# Binding a charged helical face on a DUF86 protein

The site on this DUF86 domain-containing protein from Thermococci posed a mixed chemical problem: acidic and basic side chains lay among aromatic and aliphatic ones, so a binder had to cover nonpolar surface without leaving buried charges unpaired.

Target sequence: MKIKELLELVDEAIANVKIAIVSNKQRIFESPHTSWEFTKRSLELEDELDRLNKIKDYLSSFEPEEDAEKKFSKEELEELLEYLTLLREMRTHEF

Starting minibinder, 65 residues: HIYLIAIAIYEARRKIREKRLEEKIKGQSPSEVLRIILRSGIENAEENEEEYEFFSTLFREAAAQ

Modelled complex:
Amino acid sequence: MKIKELLELVDEAIANVKIAIVSNKQRIFESPHTSWEFTKRSLELEDELDRLNKIKDYLSSFEPEEDAEKKFSKEELEELLEYLTLLREMRTHEF
Amino acid sequence: HIYLIAIAIYEARRKIREKRLEEKIKGQSPSEVLRIILRSGIENAEENEEEYEFFSTLFREAAAQ
Repeated sequence: MKIKELLELVDEAIANVKIAIVSNKQRIFESPHTSWEFTKRSLELEDELDRLNKIKDYLSSFEPEEDAEKKFSKEELEELLEYLTLLREMRTHEF
Repeated sequence: HIYLIAIAIYEARRKIREKRLEEKIKGQSPSEVLRIILRSGIENAEENEEEYEFFSTLFREAAAQ
């Protein structure tokens, strides 16, 4: 798996989180009696976005055509892929 | 409004968490950097849960008036 392929997955996760943040902020103003629950969720999503941006910035320091298995251990790559998969499924679960 | 205060507190804490993360990853191997970033969320979630419970109670009391 190439570094650029990981970055594509990270970019997809970032886009999904950004959409969720926008949607959730709109709900804060539409539902005053539950607005704290939406505020809490928005702050949690901002934390996820910060972490994804850190991963993106770090991976971007490597050449895109490099083999990720030569730079990272198999265990850490599997953990990263699991995390990105959970974020994709989280978006689906919001319906 | 009390939500604006809560947002400001969480924003300040996010900046502190960012600086802590940057210090932890200095000088570490690529695999260790990735591991530290991926696992930072567990500690942050625990801290957030305590504050969320506190502010959730305050918001319910304010709304009851």

Every structure and outcome here came from computation, not from experiment.

Two binder helices initially ran from target Trp36, across an acidic stretch around target Asp47, to a patch containing target Phe72, Leu80 and Tyr83. A script chose the binder mutations, and each variant was compared with the baseline, meaning the best design up to that point.

## Around target Trp36 and Lys40

After Tyr10Leu and Tyr52Phe, the binder was predicted to bind tighter, and both entered the baseline. Binder Leu10 kept target Leu43 but left Trp36, while binder Phe52 stayed against target Trp36 and Lys40. Binder Ser56 gained a hydrogen bond to that tryptophan. Shedding two hydroxyls may have made this surface easier to bury, though neither mutation was tested alone.

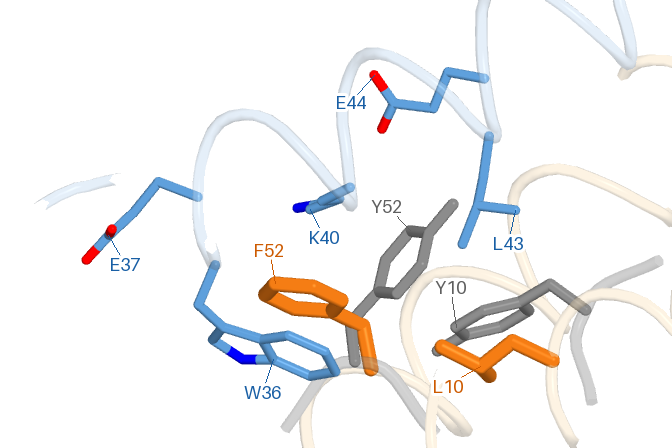
Tyr52Phe and Tyr10Leu near target Trp36, Lys40 and Leu43, with old side chains gray, new ones orange and target residues blue. Each close-up shows one of several predicted models, with close polar atoms joined by dashes; the text follows the consensus of the predictions, so the two can differ.

The modelled interaction of the Ala8Glu, Phe52His and Ser56Gly variant lost strength against the baseline. Binder His52 lay against target Lys40 and Glu44, away from Trp36, and the glycine could not replace the serine's hydrogen bond. Binder Glu49 also lost its salt bridge to target Lys40, while binder position 8 made no lasting contact. Any of these losses could have contributed.

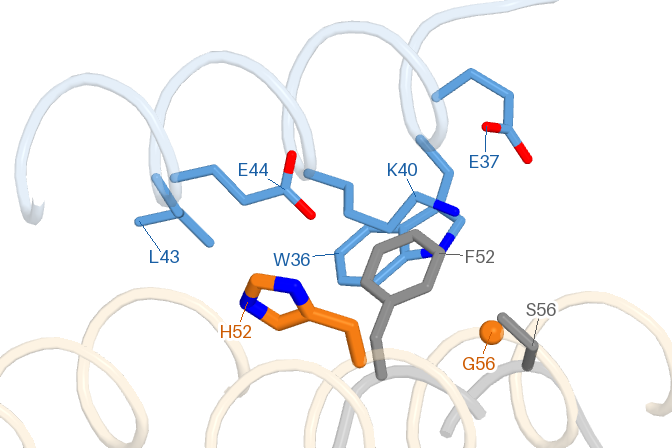
Phe52His and Ser56Gly beside target Trp36, Lys40 and Glu44.

The binder was altered by Lys26Glu, Glu49Gln and Ser56Gly, and its predicted grip loosened. Neutralizing binder position 49 removed a like-charge approach to target Glu44, but also the salt bridge to target Lys40. The serine's hydrogen bond disappeared too, as did the pairing of binder Glu18 with target Lys54. Binder loop position 26 had no stable partner either way.

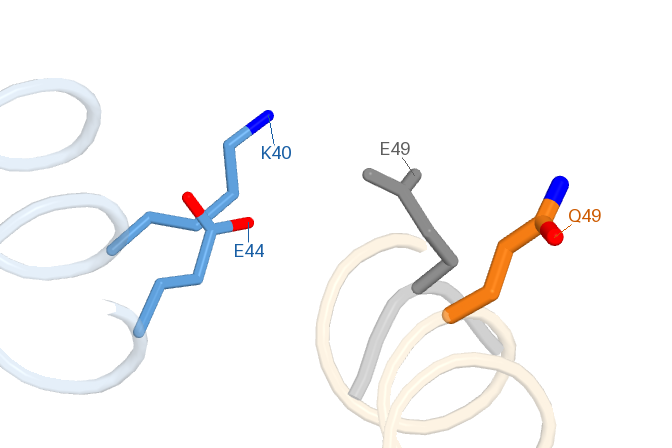
Glu49Gln with target Lys40 and Glu44.

With Glu18Val, Asn48Leu and Phe52His, binding was predicted to tighten, and all three were kept. Binder Leu48 covered target Lys40, Leu43 and Glu44, where asparagine had only grazed the surface. Binder His52 now both packed against and hydrogen-bonded to target Trp36. Binder Val18 exchanged a salt bridge to target Lys54 for contact with Asp50. Histidine had also appeared in a weaker variant, so its value may have depended on its neighbors.

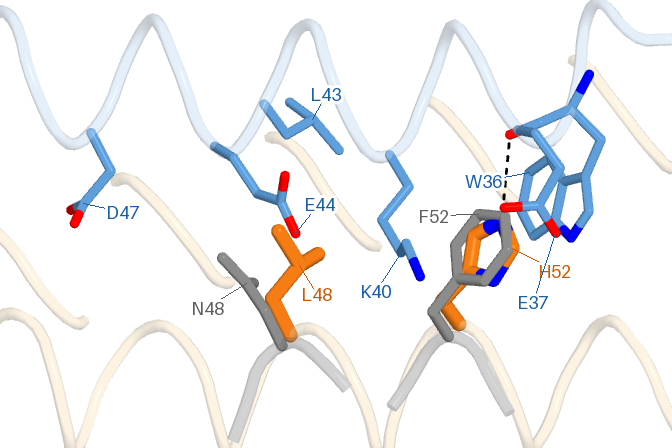
Phe52His and Asn48Leu among target Trp36, Lys40, Leu43 and Glu44.

The Leu10Tyr, Val18Gln, Glu22Asp and His52Phe variant made a weaker computed interaction than the baseline. Phenylalanine still covered target Trp36, but its ring lacks histidine's nitrogens, and the hydrogen bonds there vanished. Binder Gln18 hardly reached target Asp50, and binder Tyr10 left Trp36 while bonding to the backbone of target Leu43. Poorer engagement of the tryptophan was one plausible cause.

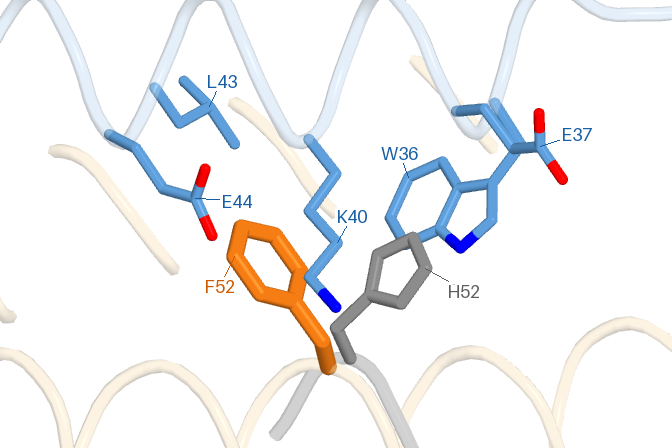
His52Phe near target Trp36, Lys40 and Leu43.

## Target Glu79 and its nonpolar neighbors

Arg39Asp and Glu50Arg tightened the predicted grip and were carried forward. The direct contacts did not explain this: binder Asp39 sat near the like charge of target Glu79, and binder position 50 had no lasting partner before or after. Elsewhere, binder Arg17 regained a salt bridge to target Asp47, although other contacts were lost.

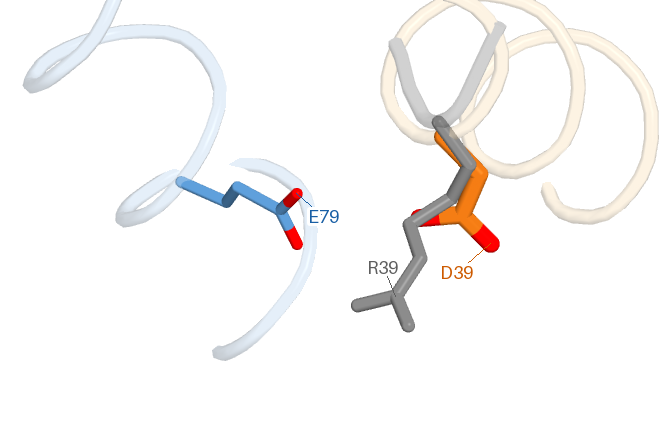
Arg39Asp beside target Glu79.

After Glu22Asp, Leu38Arg and Ser56Ile, the binder was expected to bind more loosely. Binder Leu38 had nestled against target Glu79, Leu80 and Tyr83, whereas arginine offered only a salt bridge to Glu79, probably a poor trade for nonpolar burial. Binder Ile56 replaced a hydrogen bond to target Trp36 with packing, and binder Asp22 preserved the pairing with target Lys54.

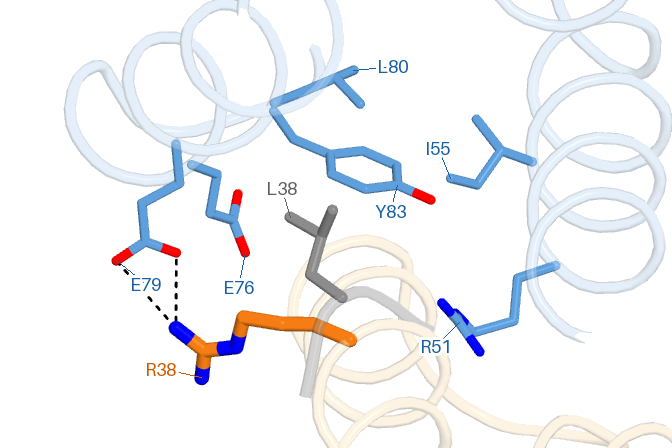
Leu38Arg with target Glu79, Leu80 and Tyr83.

## From target Leu43 across the acidic stretch to Tyr83

The predicted interaction of the Arg14Lys, Phe55Tyr and Phe59Val variant lost strength. Binder Lys14 retained the salt bridge to target Asp50, and binder Tyr55 still lay on target Trp36. Binder Val59, however, no longer held that ring, suggesting that valine was too short.

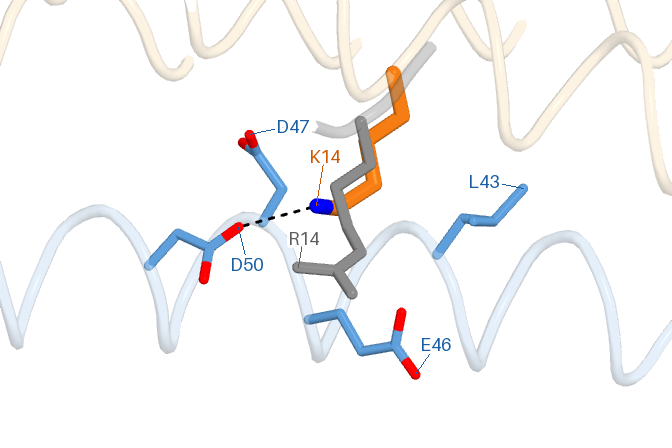
Arg14Lys near target Leu43, Glu46, Asp47 and Asp50.

The binder was altered by Arg14Tyr, His52Arg and Phe59Tyr, which greatly loosened its predicted grip. No reliable bound arrangement emerged, so the new contacts were unknown. The replaced residues had supplied a salt bridge to target Asp50 and much of the cover for target Trp36, and disturbing both regions may have been too much.

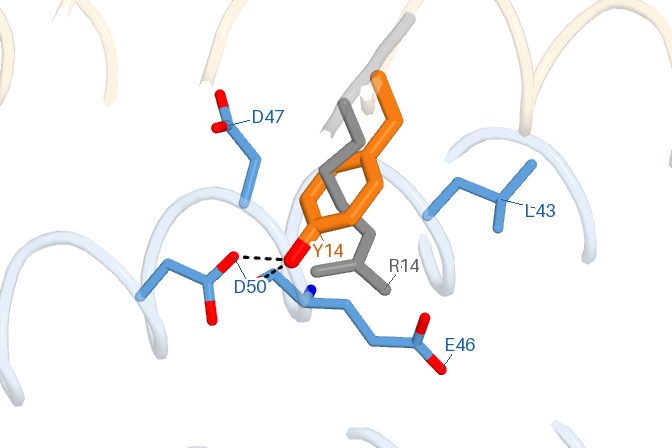
Arg14Tyr with target Glu46, Asp47 and Asp50.

After Leu10Phe, Arg14Lys, Leu48Ala and Phe59Leu, predicted binding was far looser, and the binder could not be placed with confidence. Both original leucines had touched target Leu43. Enlarging one while trimming the other might have spoiled that fit, but four simultaneous mutations prevented assigning blame.

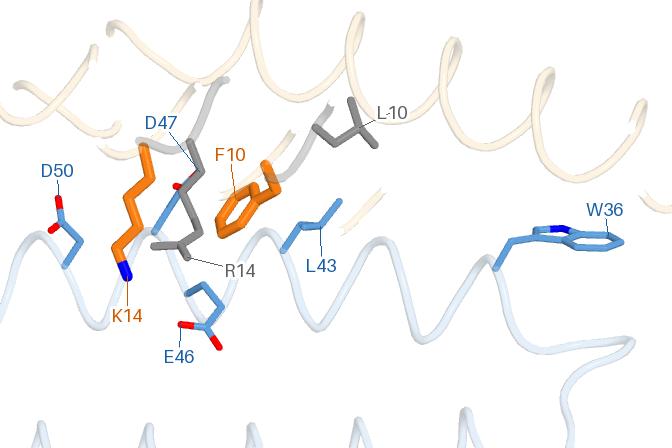
Arg14Lys and Leu10Phe near target Trp36, Leu43 and Asp50.

The Leu38Glu and Asn44Met variant lost much of the baseline's computed strength. Binder Met44 added packing against target Asp47 and Arg51. Binder Glu38, though, abandoned target Leu80 and Tyr83 and brought a negative charge close to Glu79. Lost burial combined with repulsion seemed the likeliest explanation.

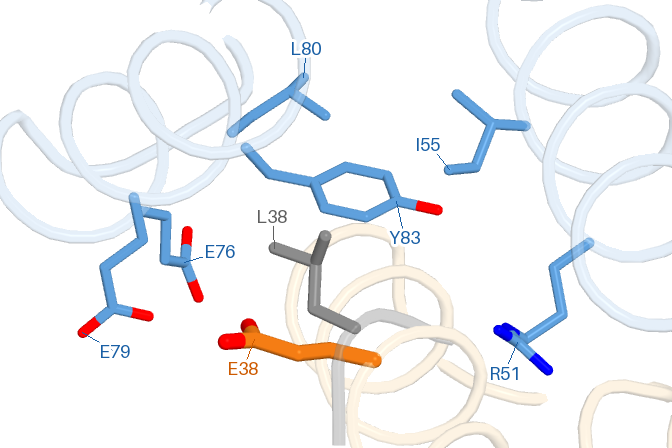
Leu38Glu beside target Glu79, Leu80 and Tyr83.

Leu10Arg and Asn44Leu sharply loosened the modelled grip, leaving no trustworthy complex. Binder Leu10 had covered target Trp36 and Leu43, a nonpolar setting probably ill suited to arginine's charge. Binder Asn44 had only brushed target Asp47 and Arg51, and the effect of leucine there could not be separated.

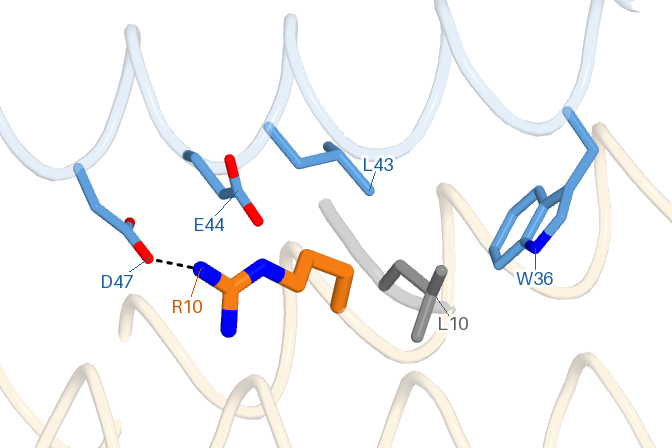
Leu10Arg near target Trp36 and Leu43.

With Glu11Leu and Leu48Tyr, the binder was predicted to bind far more loosely, and its placement became uncertain. Binder Glu11 had scarcely met the target, whereas binder Leu48 had rested on target Leu43 and Glu44. A large, rigid tyrosine ring may not have fitted that space.

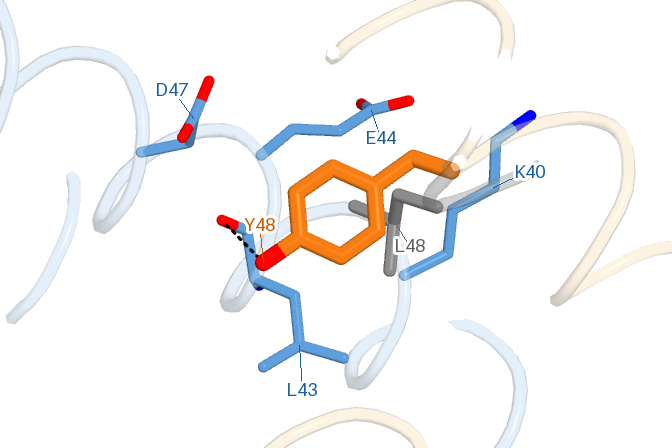
Leu48Tyr among target Lys40, Leu43, Glu44 and Asp47.

## Along the target helix from Lys54 to Trp36

The Glu22Asp, Gln28Lys and Ser56Gly variant gained predicted strength and became the baseline. Binder Asp22 kept the salt bridge to target Lys54 with less packing, binder Lys28 found no steady partner, and binder Gly56 gave up the hydrogen bond to target Trp36. The gain may have arisen elsewhere, as binder Ser31 bonded to target Glu76 and binder Arg35 paired with target Glu79. Glu22Asp and Ser56Gly had both appeared in weaker variants, which showed the risk of judging a mutation by its group.

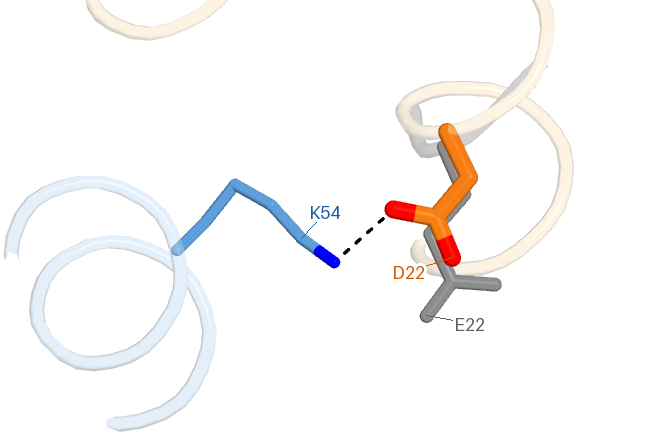
Glu22Asp beside target Lys54.

The binder was altered by Ser40Glu, Leu48Pro and Phe55Arg, and its expected grip became far looser, with no dependable pose. The original residues had contacted target Arg51, Leu43 and Trp36, respectively. Proline lacks the backbone NH that a helix uses for hydrogen bonding and may have distorted the binder's second helix, while arginine removed an aromatic partner of the tryptophan.

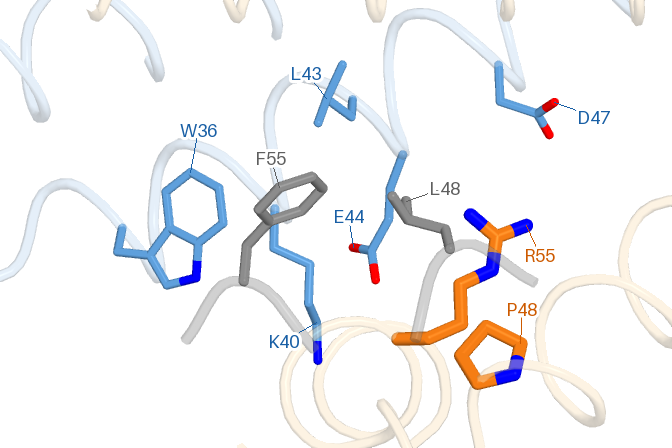
Phe55Arg and Leu48Pro, overlaid on the baseline pose, near target Trp36, Leu43 and Glu44.

After Arg14Asn, Pro30Gly and Arg35Asn, the binder was predicted to bind about as before, and the baseline stayed. Salt bridges to target Asp50 and Glu79 disappeared, along with proline's packing on target Phe62 and Phe72. New hydrogen bonds may have compensated, from binder Asn14 to the backbone of target Leu43 and from the backbone of binder Gly30 to target Tyr58.

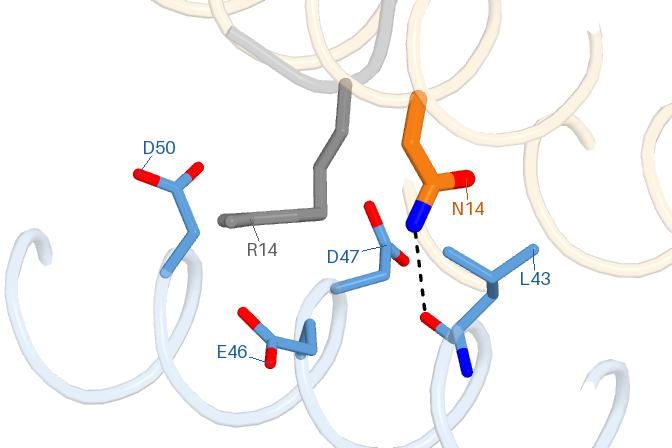
Arg14Asn with target Leu43, Glu46, Asp47 and Asp50.

The computed interaction of the Ile2Leu, Ala6Ile, Phe54Tyr and Phe59Leu variant gained strength, and all four were kept. Binder Ile6 pressed against target Trp36, which alanine had hardly reached, and binder Leu59 maintained contact with the same ring. Binder positions 2 and 54 made no lasting contacts. Fuller enclosure of the tryptophan plausibly helped, as might a new salt bridge from binder Arg35 to target Glu76.

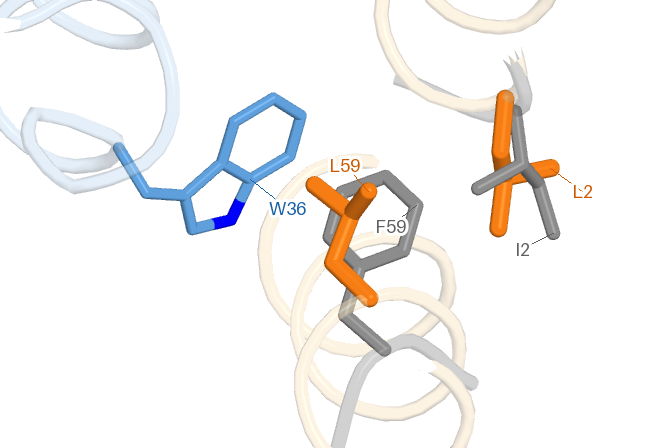
Phe59Leu and Ile2Leu shown with target Trp36.

## The patch around target Ile55, Phe72 and Leu80

Leu38Glu and Phe55Val greatly loosened the predicted grip, and no credible complex was obtained. The original side chains had covered opposite ends of the site, target Leu80 and Tyr83 at one and target Trp36 at the other. Every charged replacement at binder position 38 had accompanied a loss, suggesting a need for nonpolar bulk.

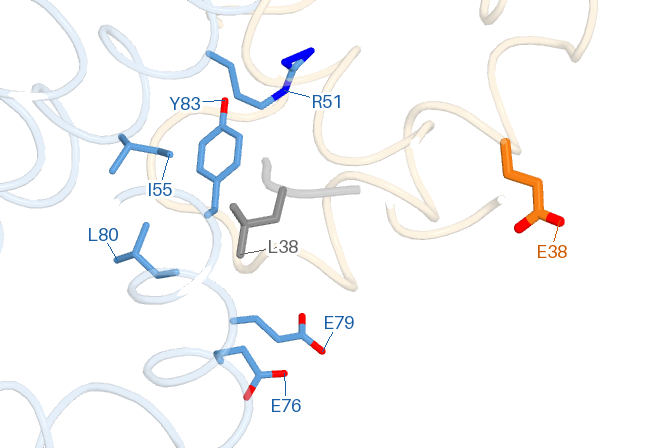
Leu38Glu, overlaid on the baseline pose, near target Glu79, Leu80 and Tyr83.

After Leu34Arg and Ile37Leu, modelled binding was far looser and the bound geometry was unresolved. Binder Leu34 had sat against target Phe72, Glu76 and Leu80, and binder Ile37 against target Arg51, Lys54 and Ile55. Burying arginine was probably costly, although leucine's different branching could also have mattered.

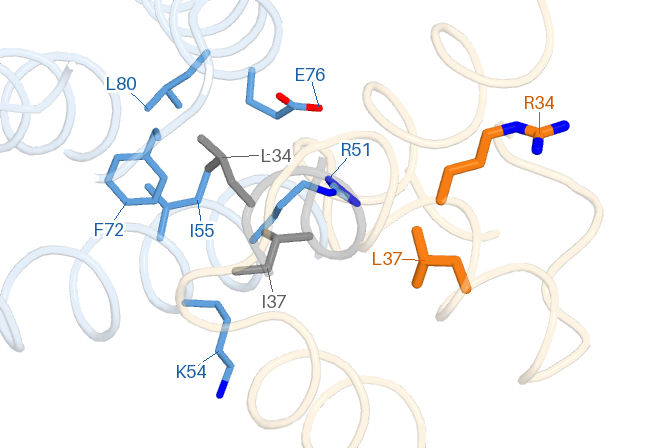
Ile37Leu and Leu34Arg, overlaid on the baseline pose, near target Ile55, Phe72 and Leu80.

## The whole interface

The best design was the baseline established by Ile2Leu, Ala6Ile, Phe54Tyr and Phe59Leu. Relative to the start, it also carried Tyr10Leu, Glu18Val, Glu22Asp, Gln28Lys, Arg39Asp, Asn48Leu, Glu50Arg, Tyr52His and Ser56Gly. It was predicted to bind far better than the starting design, with a confidently modelled interface.

Final sequence: HLYLIIIAILEARRKIRVKRLDEKIKGKSPSEVLRIILDSGIENAEELEREHEYFGTLLREAAAQ

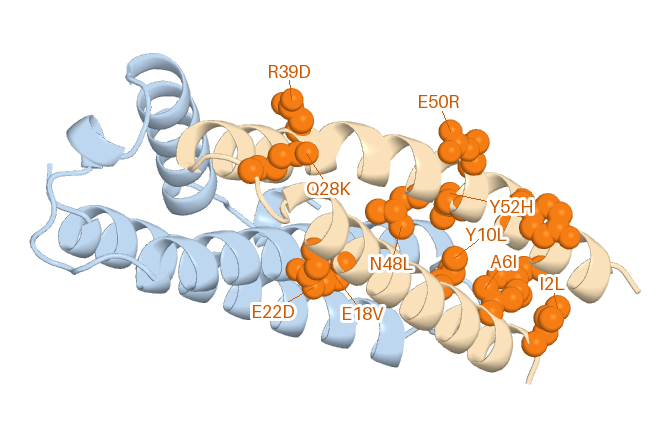
The final complex, with the target pale blue, the binder pale orange and side chains that differ from the start as orange spheres.

The predictions favored nonpolar cover in three places. Around target Trp36, that meant hydrophobic side chains with enough reach at binder positions 6, 55 and 59, plus a histidine at 52 able to pack and hydrogen-bond. Over target Leu43, it meant leucines at binder positions 10 and 48. At the far end, binder Leu34, Ile37 and Leu38 covered target Ile55, Phe72, Leu80 and Tyr83.

Complementary charges bordered these patches: binder Glu49 and Asp22 faced target lysines, and binder Arg14 and Arg35 faced target acids, although those arginines were replaceable in one combination. Since mutations always came in groups, each preference remained an inference. With that caveat, the predictions favored avoiding charge at binder positions 10, 34, 38, 52 and 55, a side chain as short as valine at 59, and proline or a large change in size at 48.